The target is a RidA family protein from Helcobacillus massiliensis (the sequence may be one domain of it): MNRRTPRPVGPCAQPAQYSGGTMPDGIAAQTKQTLKNVEAILAEAGCTLDDALKVTVHLADLDDFAGFDAAYAPFFTEPRSVRTTVGSALLGGILVEIDVIARRRD
The starting binder, a nanobody of 120 residues: QVQLQESGGGLVQAGGSLRLSCAASGSIFRIFSSGWYRQAPGKQRELLASILDNGKIFYADSVKDRFTISRDNAKNTVYLQINSLKPEDTAVYYCNSVFFIGPRSAEDYWGQGTQVTVSS

Residues in both chains were numbered sequentially along the sequences shown. This document describes modelled structures and computed binding outcomes; nothing in it was measured in a laboratory.

The site on the target had two main parts. One was a helical face, where L62, F65, A66, A70 and A73 offered a greasy, mostly small-featured surface, with the acids D63 and D69 among them. The other was the strand from R83 to G87, whose backbone was open to pairing. Loop residues from F76 to S81, including P79, bordered the two.

In the starting model, the nanobody's CDR1 and CDR2 lay on the helical face, with binder F32 against target L62 and F65, and binder F58 against target A66 and A70. CDR3 ran along the strand, its backbone pairing with target R83, T85 and G87. Framework residues filled in the edges: binder Y37 hydrogen-bonded to target D69, and binder R45 and W110 sat against target P79. Each round below changed one or two binder residues in the best design so far, called the parent.

The first round made a single replacement in CDR3, E107->D. It was predicted to bind about as well as the starting design, which remained the parent. E107 had hydrogen-bonded to target T84 and also packed against it. D107, with the same charge on a shorter side chain, kept the hydrogen bond but lost the packing. The hydrogen bond was probably the more useful of the two contacts.

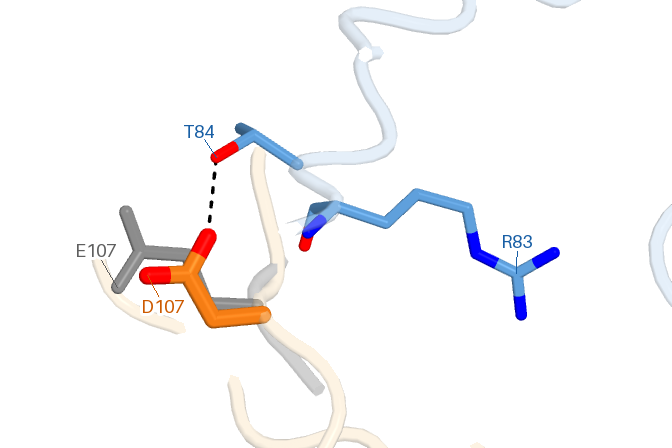
E107->D beside target R83 and T84, with the old side chain in gray, the new one in orange and the target's residues in blue. These views use one predicted model apiece and draw its polar contacts as dashes; only those that persist from model to model count as bonds in the text.

The next round changed two CDR2 residues together, K56->Y and F58->V. The pair was predicted to bind worse, and the parent stood. K56 had made only slight contact with target D63, while F58 had packed on target A66 and A70. Neither new side chain was placed reliably by the model, so their contacts cannot be described. Losing a positive charge near the acidic D63 may have hurt, but the two replacements cannot be separated.

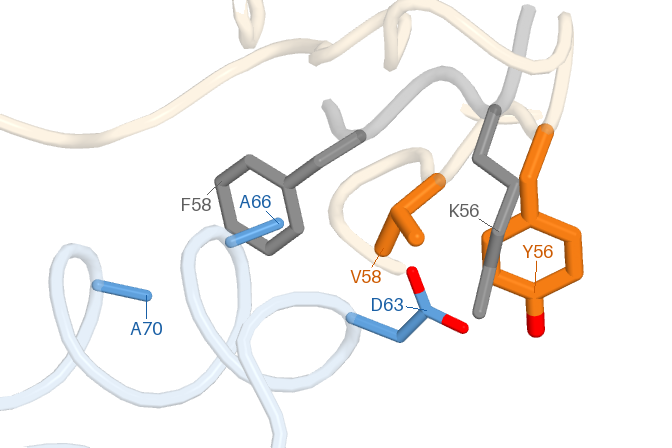
K56->Y and F58->V, with target D63, A66 and A70.

F32->W in CDR1 was then combined with F58->Y in CDR2. This design, too, was expected to bind worse than the parent, which was kept. F32 had been packed against target L62 and F65, and F58 against target A66 and A70. The positions of both new rings were uncertain. Tryptophan is larger than phenylalanine and may not have fitted the same place against L62 and F65, though the tyrosine at 58 could equally have been at fault.

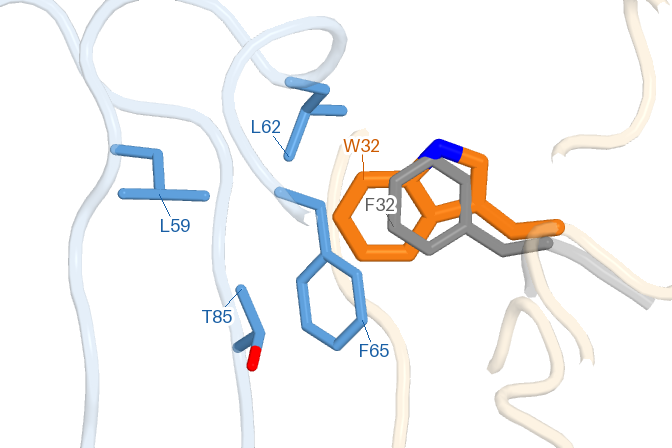
F32->W, with target L59, L62, F65 and T85.

Another CDR2 pair followed, N54->Q with F58->L. Predicted binding was again worse, so the starting design was still the parent. N54 had hydrogen-bonded to target D63, an acid on the helical face. Glutamine carries the same amide group on a longer side chain, and that extra length may have disturbed the contact. The model did not settle on a position for either new residue, and leucine at 58 changed at the same time, so the cause stays open.

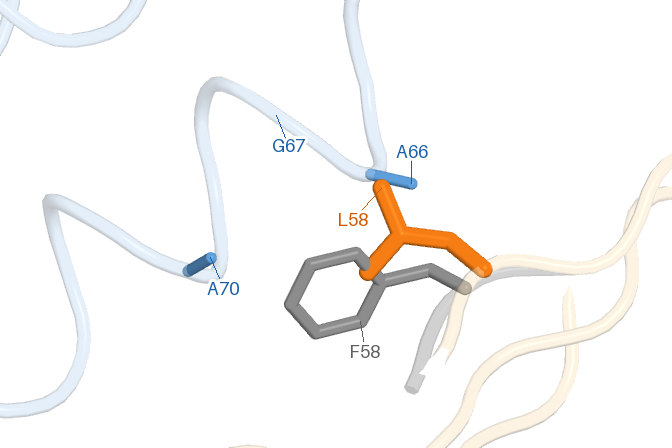
F58->L, with target A66, G67 and A70.

The following round put S33->Y in CDR1 together with E107->D in CDR3. The combination was predicted to bind better, and it became the new parent. S33 had touched target F65; Y33 packed on both F65 and the neighboring A66. D107 again held its hydrogen bond to target T84 without the packing. Some contacts thinned elsewhere: binder L47 no longer packed on target D69, L52 on F65, or F58 on A70. Because E107->D alone had made little difference, the gain probably came mostly from the larger, aromatic side chain at 33.

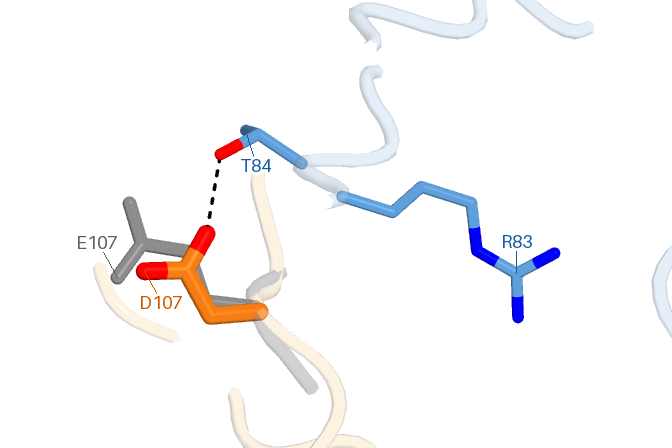
E107->D, with target R83 and T84.

With Y33 and D107 now in the parent, two neighboring CDR3 acids were replaced, D107->K and D108->P. The result was predicted to bind far worse and was not carried forward. D107 had hydrogen-bonded to target T84. D108 had formed a salt bridge with target R83, packed against it, and used its own backbone to hydrogen-bond to target S81. The new residues had no dependable placement. Proline has no charge to offer R83, so the lost salt bridge is a likely contributor, although the lysine beside it was never tested alone.

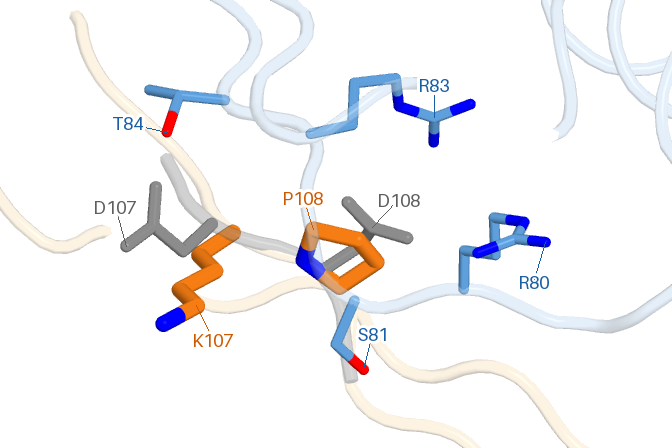
D107->K and D108->P, with target R80, S81, R83 and T84.

F58->E in CDR2 and S105->E in CDR3 were introduced together. This pair was predicted to bind better than the parent and replaced it. F58 had packed on target A66; E58 made only light contact with A66 and G67. At the other site, S105 had made little contact with target T85 and V86, whereas E105 packed on V86. The longer side chain at 105 offers a plausible reason for the gain, but the round did not show how much each replacement contributed.

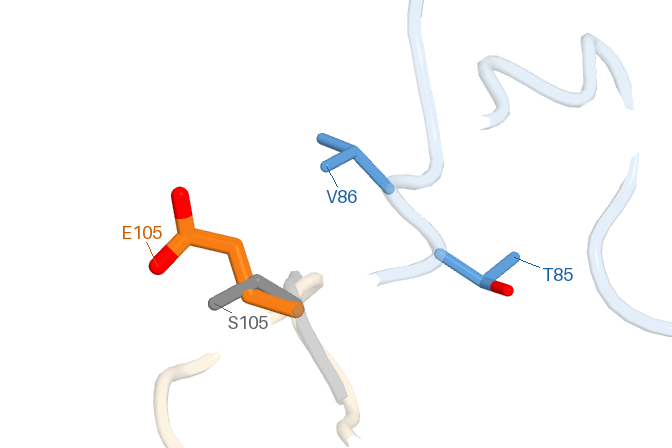
S105->E, with target T85 and V86.

Position 58 was then changed by itself, E58->S. Predicted binding was essentially unchanged, and the parent kept its glutamate. E58 had rested lightly near target A66 and G67, and S58 lay just as lightly near A66. Neither the charge nor the length of the glutamate seems to have mattered much here.

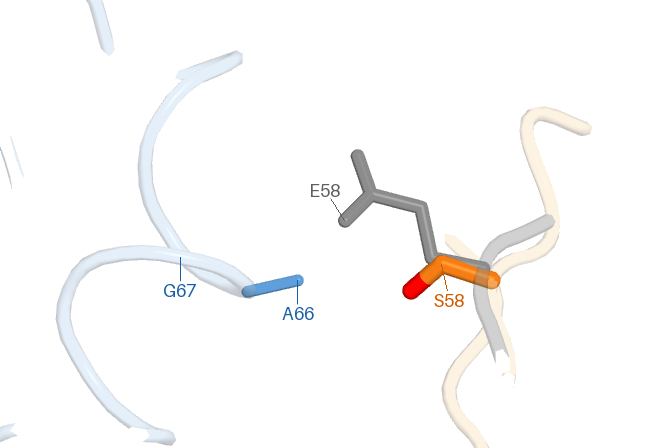
E58->S, with target A66 and G67.

Next came S50->N, also in CDR2 and also alone. It was predicted to bind far worse, and the parent was unchanged. S50 had made only slight contact with target A66, so no important contact was obviously removed. The asparagine could not be placed with confidence. Its greater size may not have been accommodated where serine had sat, but the contacts do not establish this.

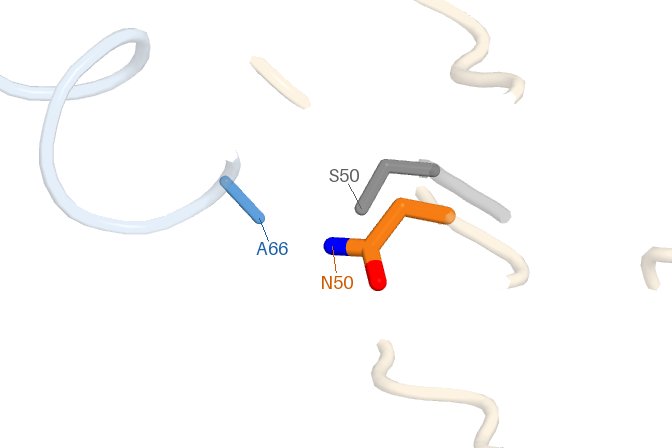
S50->N, with target A66.

F32->M in CDR1 was paired with D107->Y in CDR3. The model predicted far weaker binding, and the parent remained in place. F32 had packed on target L62 and F65, while D107 had hydrogen-bonded to target T84. Where the replacements would sit was unclear. Tyrosine lacks the acid group that had engaged T84, which may account for part of the loss; the change from an aromatic ring to methionine at 32 may account for the rest.

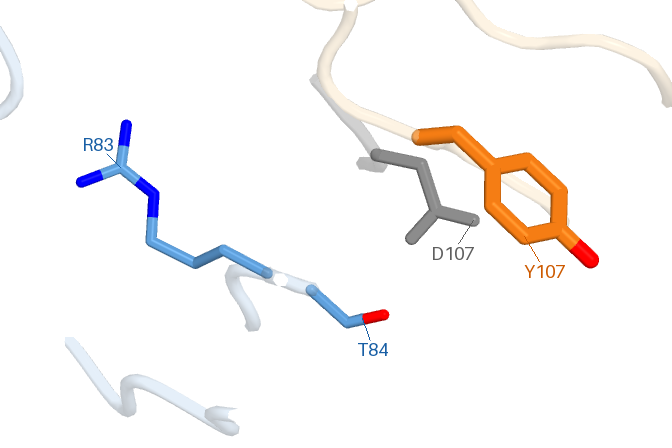
D107->Y, laid onto the earlier design's pose, with target R83 and T84.

A single CDR3 replacement, R104->Y, came after that. It was predicted to bind far worse, and the parent was retained. R104 had paired with target G87 backbone to backbone, packed on it, and hydrogen-bonded through its side chain to the G87 backbone. Y104 kept the pairing and the packing but not the side-chain hydrogen bond. Binder F100 gained packing on target L62, which evidently did not compensate. The missing arginine hydrogen bond is the likeliest explanation the contacts offer.

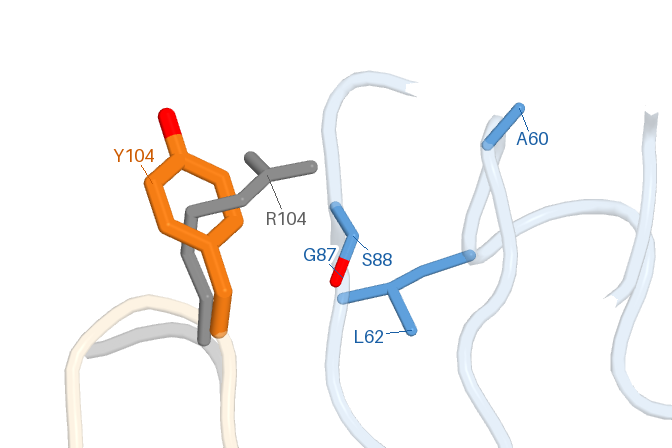
R104->Y, with target A60, L62, G87 and S88.

Y33->R in CDR1 and E58->Y in CDR2 were made together. This version was predicted to bind far worse than the parent, which stayed. On paper it had gained: R33 still packed on target F65 and formed a salt bridge with target D69, Y58 packed on target A66 and A70, L47 on D69, and E105 on T84. Against that, L47 lost its packing on A66 and L52 its packing on D63. R33 also lay close to target R83, and repulsion between the two positive charges may have been costly. The share due to Y58 is unknown.

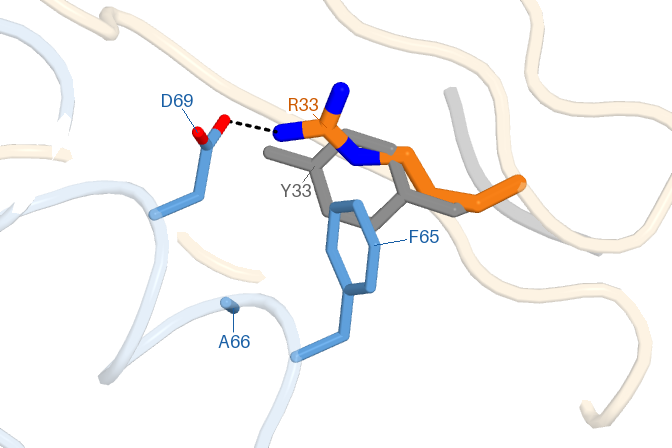
Y33->R, with target F65, A66 and D69.

Y33->W was then joined with A106->Y in CDR3. Predicted binding was far worse, and the parent was kept. W33 packed on target F65 and A66 just as Y33 had. Y106 preserved the backbone pairing with target T85 and added packing on target L62. The only recorded loss was binder Y37's packing on target D69. Those contacts hardly account for so large a drop. Two bulkier side chains may have crowded the interface, but which one mattered more cannot be told.

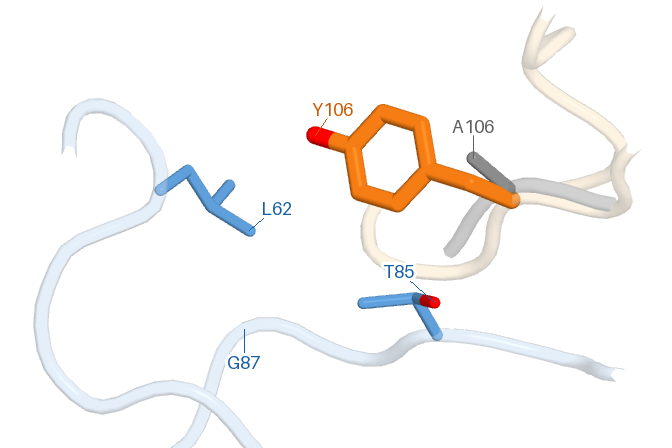
A106->Y, with target L62, T85 and G87.

In CDR3, V98->A was tried alone. It was predicted to bind far better and became the new parent. V98 had packed on target F65, and A98 made no lasting contact with the target at all. Elsewhere, binder D108 gained backbone-to-backbone pairing with target R83, while the Q39 side chain lost its hydrogen bond to the backbone of target T77. The changed contacts do not explain a gain of this size. A smaller side chain may simply have suited the loop better.

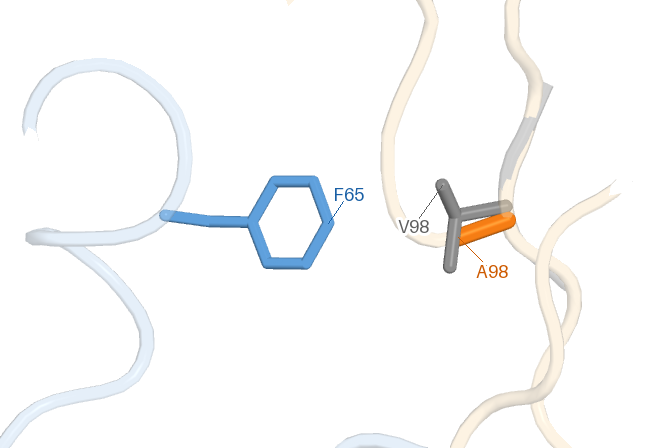
V98->A, with target F65.

The CDR1 tyrosine was next cut back on its own, Y33->A. The outcome was predicted to be far worse, and the parent did not change. Y33 had packed on target F65 and A66; A33 reached only F65. Binder L47 also lost its packing on target A66, and R45 its packing on target P79. New hydrogen bonds from the side chains of Q39 and W110 to the backbones of target T77 and R80 did not make up the difference. Removing the large aromatic side chain probably left the helical face poorly covered.

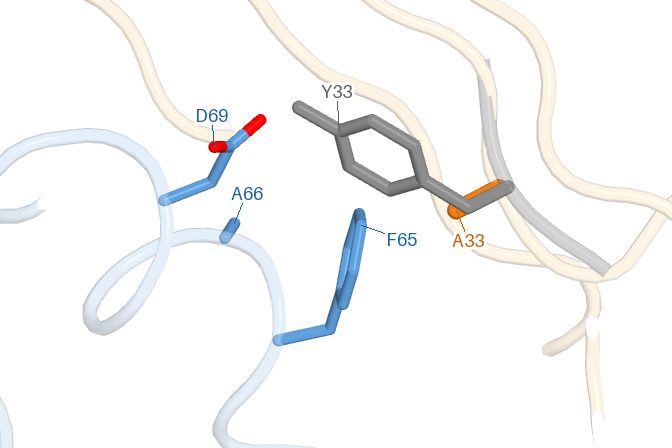
Y33->A, with target F65, A66 and D69.

Finally, Y109->D was made at the end of CDR3. It was predicted to bind far worse, so it was not adopted. Y109 had made only slight contact with target S81, and D109 had no trustworthy position. The contacts do not explain the size of the loss. Exchanging a large aromatic residue for a small charged one may have upset the binder's own loop rather than the interface.

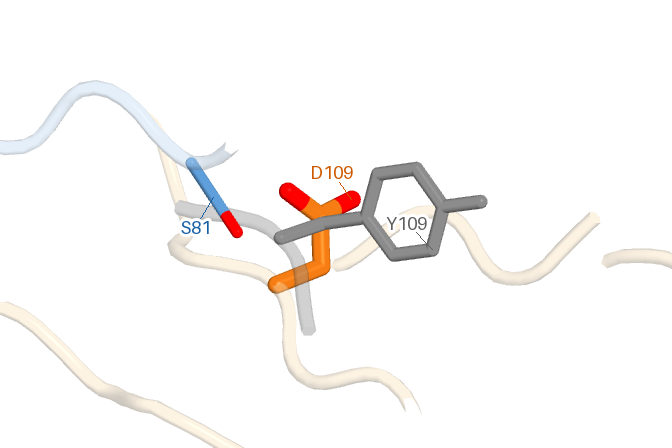
Y109->D, with target S81.

The best design overall was the one formed by V98->A, which carried S33->Y, F58->E, V98->A, S105->E and E107->D relative to the start: QVQLQESGGGLVQAGGSLRLSCAASGSIFRIFYSGWYRQAPGKQRELLASILDNGKIEYADSVKDRFTISRDNAKNTVYLQINSLKPEDTAVYYCNSAFFIGPREADDYWGQGTQVTVSS

It was predicted to bind far better than the starting design, with a confidently modelled interface.

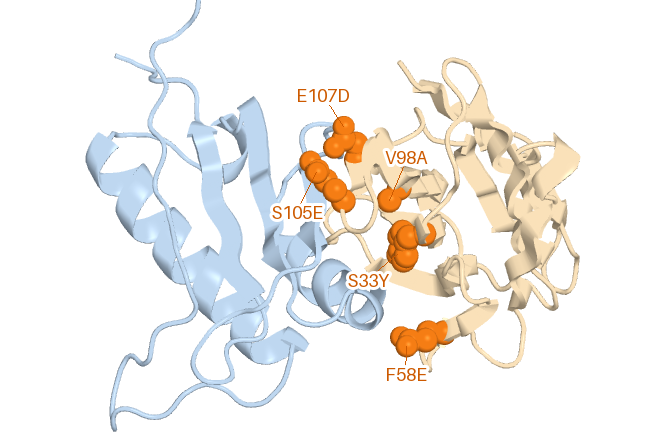
The whole final complex, with the target in pale blue, the binder in pale orange and the side chains that differ from the start as orange spheres.

For this target, the predictions favor a binder that covers the helical face with aromatic side chains and lines the strand with CDR3. Tyrosine at binder position 33, over target F65 and A66, had the best support: alanine there was far worse, and arginine and tryptophan also failed, though each came with a second change. Phenylalanine at 32, against target L62 and F65, is worth keeping, since tryptophan and methionine both appeared in weaker designs, again with partners. Asparagine at 54, bonded to target D63, deserves the same cautious respect.

Along the strand, the predictions favor arginine at 104, whose side chain held the backbone of target G87, and an acid at 108 to pair with target R83. An acid at 107 suited target T84, and aspartate and glutamate served about equally well. Glutamate at 105 belonged to an improved design, but its own effect was not isolated.

Other positions seemed to call for restraint. Small residues were favored at 98, where alanine beat valine, and at 50, where serine beat asparagine. Position 58 accepted glutamate or serine equally in the later design, so little seemed to depend on it; valine, leucine and tyrosine there were seen only in weaker pairs. Tyrosine at 109 is best left alone, even though it hardly met the target.

What to avoid follows from this: positive charge close to target R83, loss of the acid at 108, and added bulk where a small residue already fits. New contacts alone were a poor guide, since some designs gained them and were still predicted to bind far worse. The framework contacts, including binder Y37 to target D69 and binder R45 and W110 to target P79, were never varied, so keeping them is a reasonable default rather than a tested lesson.